# Designing a nanobody against ribosomal protein uS11

The target is small ribosomal subunit protein uS11 from Coprothermobacter proteolyticus.

Target sequence: MAQKKRKERRYVPYGVAHIHSTFNNTIITITDPNGAVLAWASGGFFFKGTRKGTPYAAQLASESVAKKVQQTYGMKEIDVFVKGPGPGRETAIRALQAVGLDVKSIKDVTPIPHNGCRPPKARRV

Starting nanobody, numbered sequentially along the chain: QVQLVESGGGVVQPGRSLRLSCAASGFTLSDYAMGWYRQAPGKQRELVASIISIFGRTNYADSVKGRFTISRDNSKNTMYLQMNSLKPEDTAVYYCARFRSLRRLGPEYVEYWGQGTQVTVSS

The predicted pose of the binder on its target:
Amino acid sequence: MAQKKRKERRYVPYGVAHIHSTFNNTIITITDPNGAVLAWASGGFFFKGTRKGTPYAAQLASESVAKKVQQTYGMKEIDVFVKGPGPGRETAIRALQAVGLDVKSIKDVTPIPHNGCRPPKARRV
Amino acid sequence: QVQLVESGGGVVQPGRSLRLSCAASGFTLSDYAMGWYRQAPGKQRELVASIISIFGRTNYADSVKGRFTISRDNSKNTMYLQMNSLKPEDTAVYYCARFRSLRRLGPEYVEYWGQGTQVTVSS
């Protein structure tokens, strides 16, 4: 019985980075073009408490995931979707570039609060 | 399909102003690194100004710093170059450009060019 070849090199030269940055944490997820997760990291991987939301935590998380996809998948180019107002959002993107990924575009996909015609309420219940 | 259409060029006297426009279609202008290049007769294209909207960052060639301002209007998907205190040395064809990536900003890394608009500064 002939052995079937089972190993395929998985080369993913183009991917998508999803950055969710809040005041409490920054999460970076890199997917293939179809949305399958290849790697992720967060500030919580490196720090505890309020330090998870710092720009430095975002840098370390972003560097970690970028190096992983370069080394494992040969990734070269990415599009970035960034969500949330956290202080780590620019730092995370710059870290992707600094590791050597070519960031082609950045789209801010932060949800705009919308409740029809009703204005936001002050918290004075 | 990506298109970049420049307008606003013309012939003006030294010291006057012009505003160039670059109307973009087929993509959202603010998602990309964008720039203005110019090419004078007998010279290579040179970067005049660039903008990376997400970072709020602009950059200018030393020869135009303080006189030119790059800007955009997202509602019109249009980029502008306000050119004040024009000099004869500013005479060139001006091109709108979209870069292939945010990291590399040379003319060899431009993915899409506009067709150009002529600016002539002469007395």

All structures and binding effects here are a model's predictions, presumably reasonable guesses but not measurements.

## CDR2 and CDR3

Problem: The starting binder is the first reference. How does it respond to R57E/L102I/L105F?

Solution: The candidate ranks higher and becomes the reference. In CDR2, R57 pairs with target E90 but sits near the like-charged target R94; E57 reverses this, bridging to R94. Binder F55 also gains contact with that arginine. In CDR3, I102 keeps the backbone hydrogen bond to target V103 and adds packing against target Q97, while binder position 105 makes no lasting contact. No single substitution can take the credit.

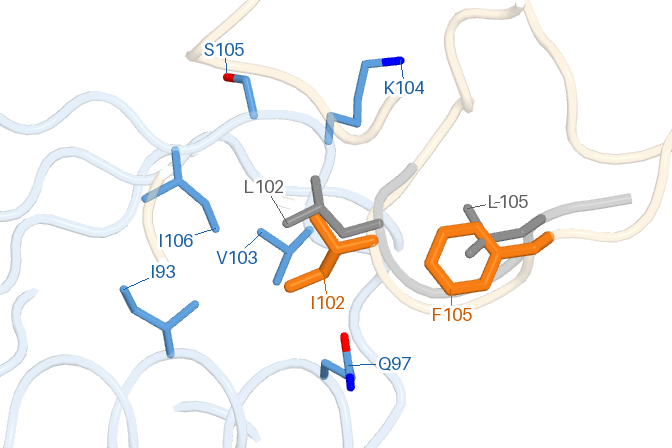
L102I/L105F with target Q97, V103 and I106, showing old side chains in gray, new ones in orange and target residues in blue. In every panel, a dashed line is a polar contact in that particular model; only those that persist from model to model count as bonds in the text.

Problem: What does F55Y/S101E do?

Solution: It underperforms badly in silico, with no reliable binding pose. Binder F55 lies against target E90, I93, R94 and I106, a partly nonpolar patch that may not suit a hydroxyl. Glutamate at binder position 101 might also be repelled by target D102.

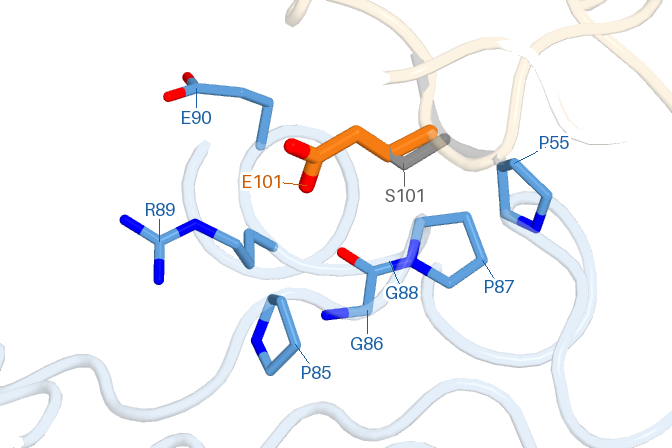
S101E with target P85, R89 and E90.

Problem: How does Y32S/R100V/S101K fare?

Solution: It ranks far lower, and the binder cannot be placed with confidence. Serine removes the CDR1 ring that rests on target S105. Binder R100 and S101 only graze the target, so their contacts explain little.

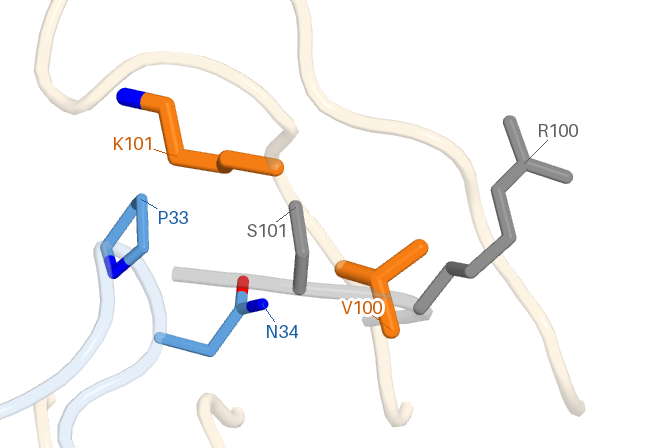
R100V/S101K with target P33 and N34.

Problem: What if F55Y comes with histidine instead, as F55Y/S101H?

Solution: This pair is predicted to weaken binding. Y55 keeps target E90 and I93 but loses R94 and I106. H101 gains a hydrogen bond to target E77, while binder D31 loses its salt bridge to target K107. The new polar contact may not repay the lost packing.

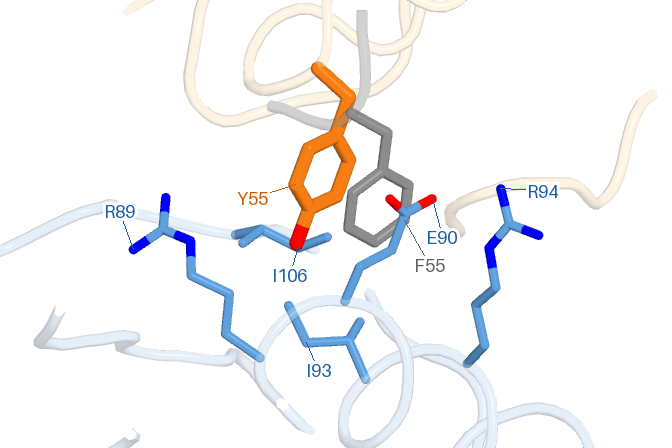
F55Y with target E90, I93, R94 and I106.

Problem: Where does D31Q/I54W/S101F rank?

Solution: It falls far below the reference, and its pose is uncertain. The binder loses the charge facing target K107, and bulky rings replace I54, which touches target I106, and the small S101. Crowding is one possible cause.

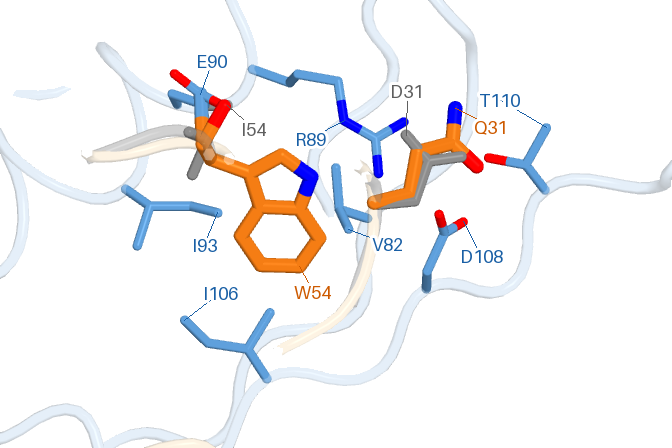
D31Q/I54W with target V82, I93 and I106.

## The charged side chains

Problem: What follows from three aromatic substitutions in CDR3, R100F/S101Y/E111W?

Solution: The candidate is far inferior by the score and has no dependable pose. The original polar residues lightly brush the target's D102–K104 stretch, whose charges probably make a poor setting for large rings.

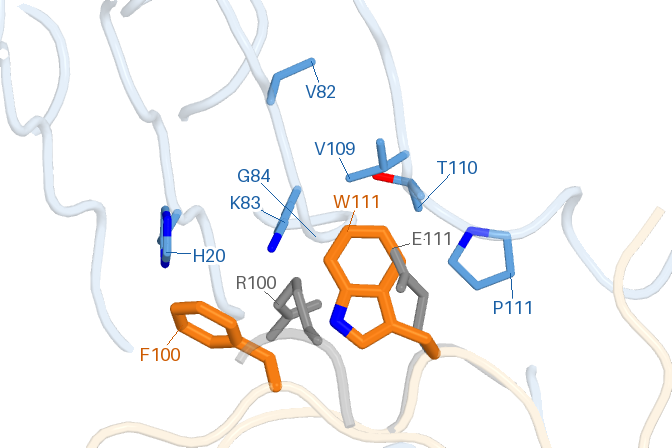
R100F/E111W with target H20, V82 and V109.

Problem: How does E57K/R103G compare?

Solution: It ranks lower. K57 restores the starting pattern, bridging to target E90 while close to target R94, which suggests that an acid suits this position better. However, G103 also gives up glancing contacts, and binder I102 stops packing against target V103.

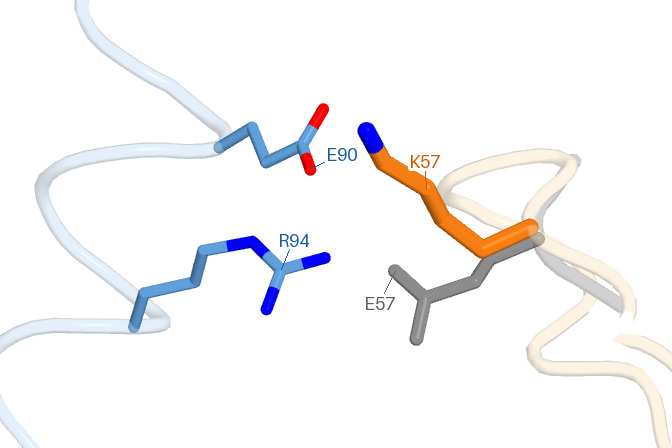
E57K with target E90 and R94.

Problem: What is the effect of S101E/E111Y?

Solution: Binding is predicted to weaken sharply, and no clear pose emerges. An acid appears near target D102 while another disappears near target K104. Both could be electrostatically unfavorable, though the original contacts are faint.

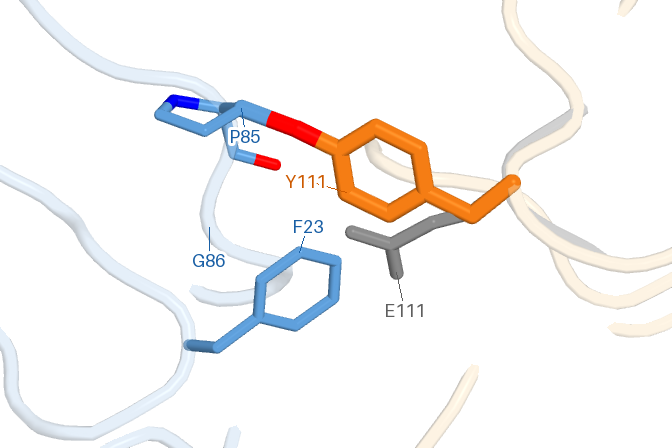
E111Y with target F23, P85 and G86.

Problem: And D31V/R103E?

Solution: It underperforms heavily in silico, leaving the binder's placement unresolved. V31 cannot form a salt bridge with target K107, and E103 puts a negative charge where arginine skims target D102, possibly causing repulsion.

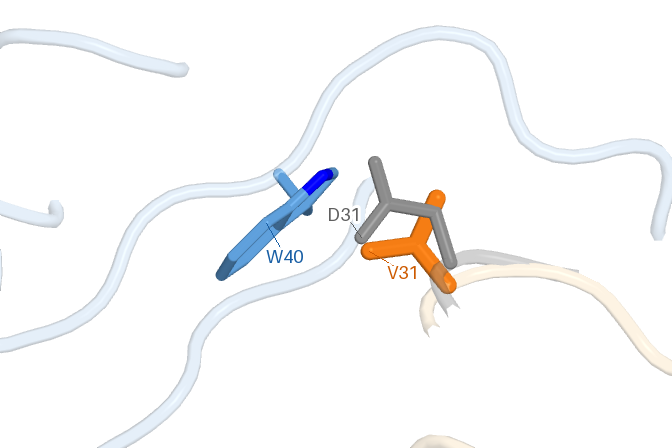
D31V with target W40.

## The surface around target I93 and I106

Problem: What happens with I54F/I102Y?

Solution: This candidate outperforms the reference in silico and replaces it. Whereas I54 packs only against target I106, F54 also reaches V82, R89, E90 and I93, apparently filling the space between the target's helix and strands. Y102 keeps the backbone bond to target V103 and trades packing on target Q97 for K104 and S105. Either substitution could contribute.

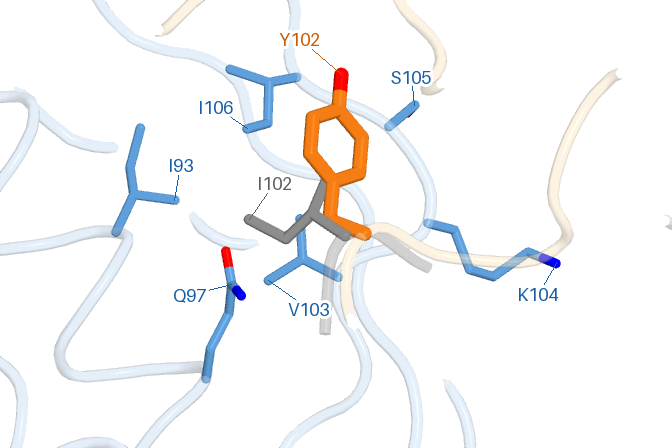
I102Y with target Q97 and V103 through I106.

Problem: From here, what does F54I/Y102F change?

Solution: The ranking is about level, and the reference stays. I54 retreats to target I106, while F102 matches tyrosine's contacts without the hydroxyl. Gains elsewhere, including a salt bridge from binder R104 to target D102, may offset the lost packing.

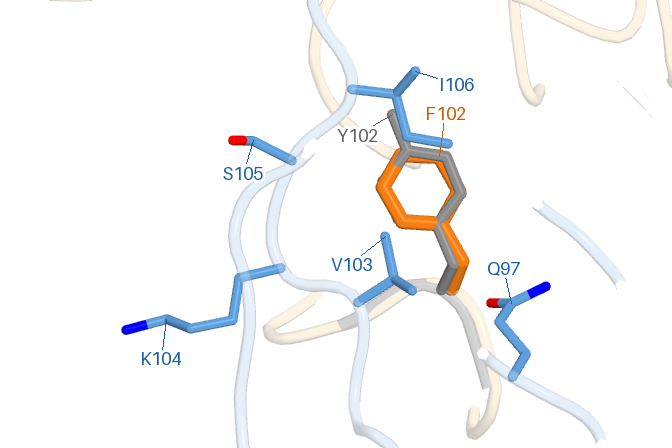
Y102F with target V103 through I106.

Problem: How does the binder take D31G/R100E/R103H?

Solution: It ranks much lower. G31 retains the backbone bond to target I106 but loses target K107. H103 touches target D102 without arginine's salt bridge, and binder F54 loses target V82, R89 and I93. A new backbone hydrogen bond from E100 to target K104 seems too little compensation.

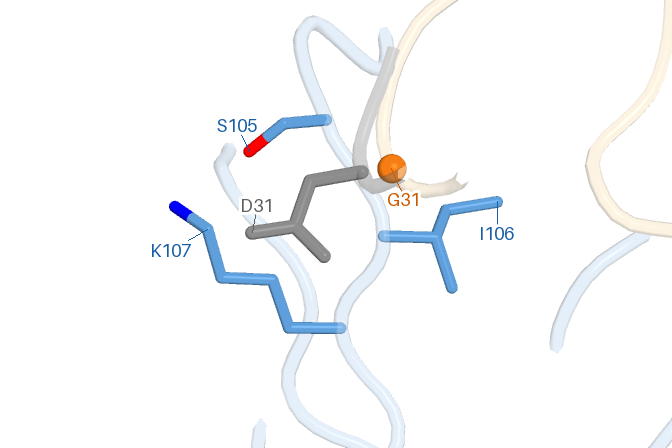
D31G with target S105, I106 and K107.

Problem: What about D31Q/F55Y?

Solution: The result is far inferior by the score, without a trustworthy pose. Q31 removes the charge paired with target K107, and Y55 again brings a hydroxyl to the patch around target I93. Their effects cannot be separated here.

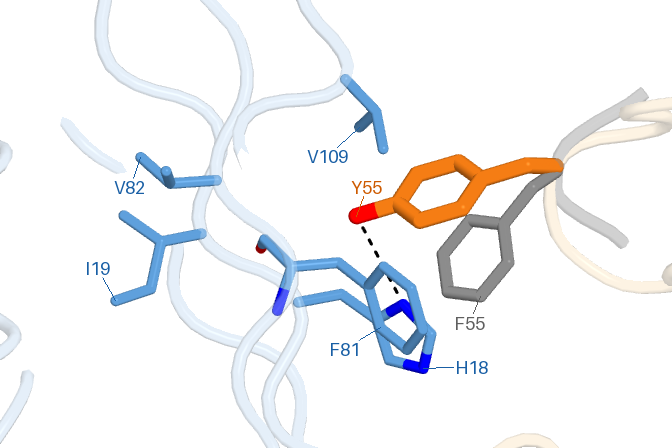
F55Y with target H18, F81 and V82.

Problem: What comes of changing both CDR2 rings through F54Y/F55K?

Solution: Predicted binding weakens greatly, and the pose becomes doubtful. Both phenylalanines cover target I93 and I106, hydrophobic side chains that probably accommodate a hydroxyl and a charged amine poorly.

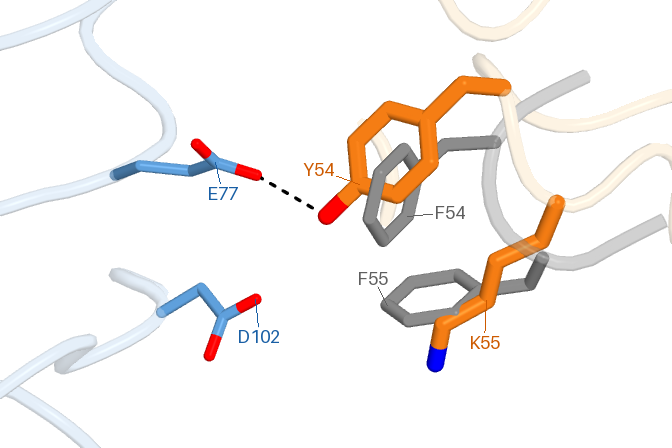
F54Y/F55K with target E77 and D102.

## Along target D102 to K107

Problem: How does Y102I/R104G perform?

Solution: It is superior by the score and becomes the reference. I102 regains target Q97, gives up target K104 and S105, and keeps its backbone bond. Binder position 104 has no stable contact before or after. Glycine might ease the loop's shape, but the contacts do not settle why the pair helps.

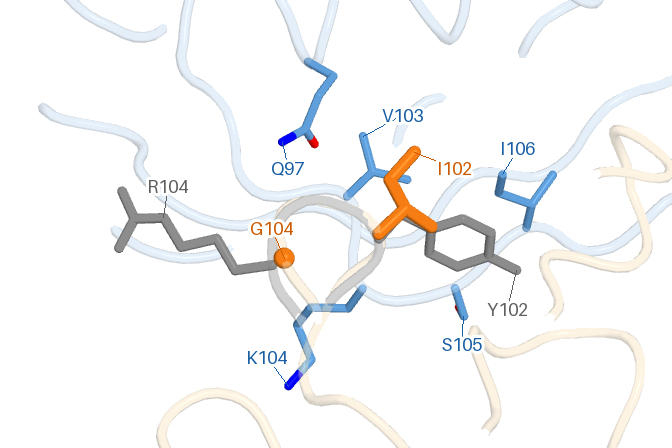
Y102I/R104G with target Q97, V103 and I106.

Problem: What happens when D31L/E111Q removes two acids?

Solution: Predicted binding is essentially unchanged, so the reference is kept. The salt bridges to target K107 and K104 both vanish, yet L31 still lies against K107 and bonds to the backbone of target I106. These two bridges appear dispensable when that contact survives.

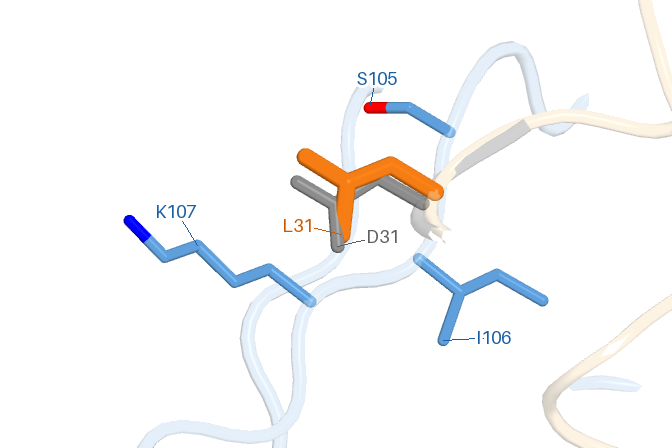
D31L with target S105, I106 and K107.

Problem: Where does F55R/I102G land?

Solution: It ranks far lower, with no convincing pose. Arginine replaces a ring beside the positive target R94, and glycine removes the side chain covering target Q97, V103 and I106. Both plausibly erode the hydrophobic center of the interface.

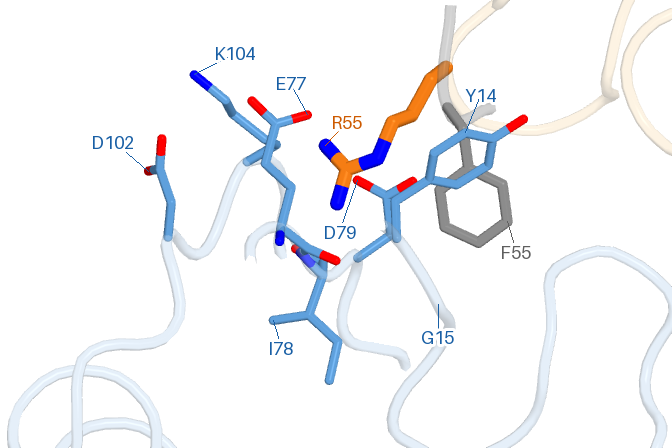
F55R with target E77, D79 and D102.

Problem: What do the polar substitutions Y32S/I102Q/R103N bring?

Solution: They are predicted to weaken binding substantially. S32 loses target S105, and Q102 keeps its backbone bond but no longer packs against target Q97. N103 exchanges the salt bridge with target D102 for hydrogen bonds to target Q97, L101 and V103. With both CDR2 rings also losing some contact, these bonds apparently cannot compensate.

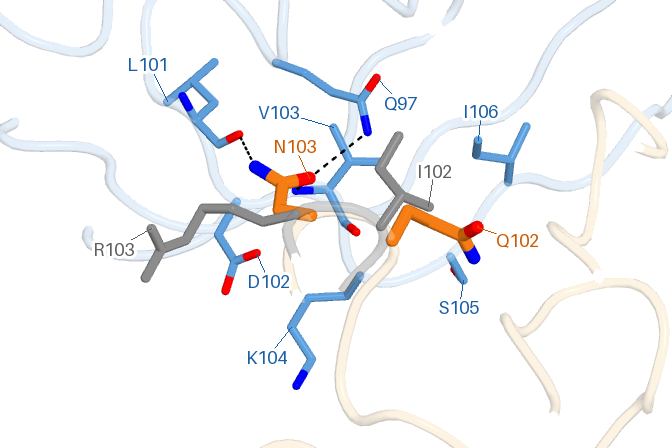
I102Q/R103N with target Q97, L101, D102 and V103.

Problem: How does D31Q/F55Y/R100W turn out?

Solution: It underperforms severely in silico and cannot be positioned reliably. In this reference, binder R100 bridges to target E77 and D102, which tryptophan cannot do. Since D31Q/F55Y already ranks far lower on an earlier reference, R100W need not be the cause.

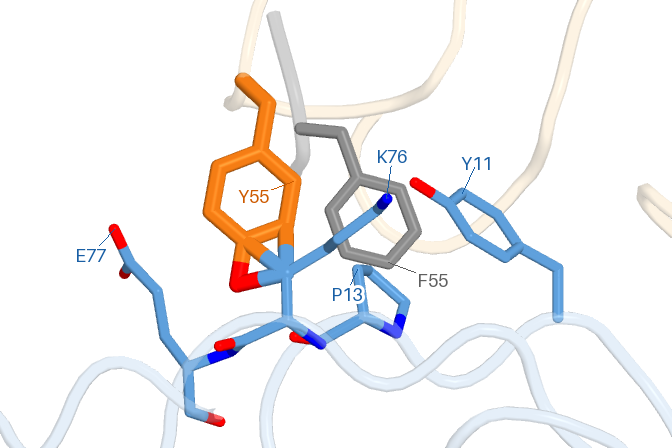
F55Y with target Y11, P13, K76 and E77.

## The whole interface

The best design carries I54F/R57E/L102I/R104G/L105F. It ranks far higher than the start and has a confidently predicted interface.

Final sequence: QVQLVESGGGVVQPGRSLRLSCAASGFTLSDYAMGWYRQAPGKQRELVASIISFFGETNYADSVKGRFTISRDNSKNTMYLQMNSLKPEDTAVYYCARFRSIRGFGPEYVEYWGQGTQVTVSS

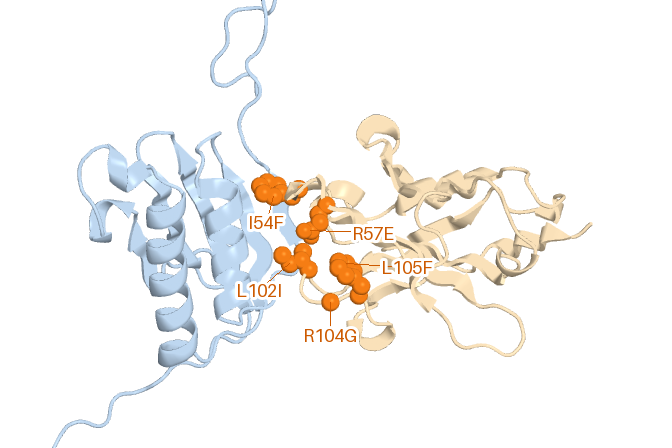
The final complex, with the target pale blue, the binder pale orange and side chains that differ from the start as orange spheres.

The predictions favor a hydrophobic center with matched charges around it, although every candidate combines substitutions, so each position's preference is an inference. Binder F54 and F55 cover target I93 and I106. Position 54 also tolerates isoleucine, whereas every candidate with tyrosine, lysine or arginine at 55 ranks lower. Binder position 102 bonds to the backbone of target V103 and suits isoleucine or an aromatic ring. Binder position 31 bonds to the backbone of target I106 and accepts aspartate or leucine, while Y32 rests on target S105.

Around that center, the predictions favor binder E57 facing target R94, R100 facing target E77 and D102, and R103 facing target D102. They also favor a small serine at binder position 101. The things to avoid are bulk or charge at 101, added polarity on the CDR2 rings, loss of Y32 or of arginine at 100 or 103, and trading hydrophobic packing for extra hydrogen bonds.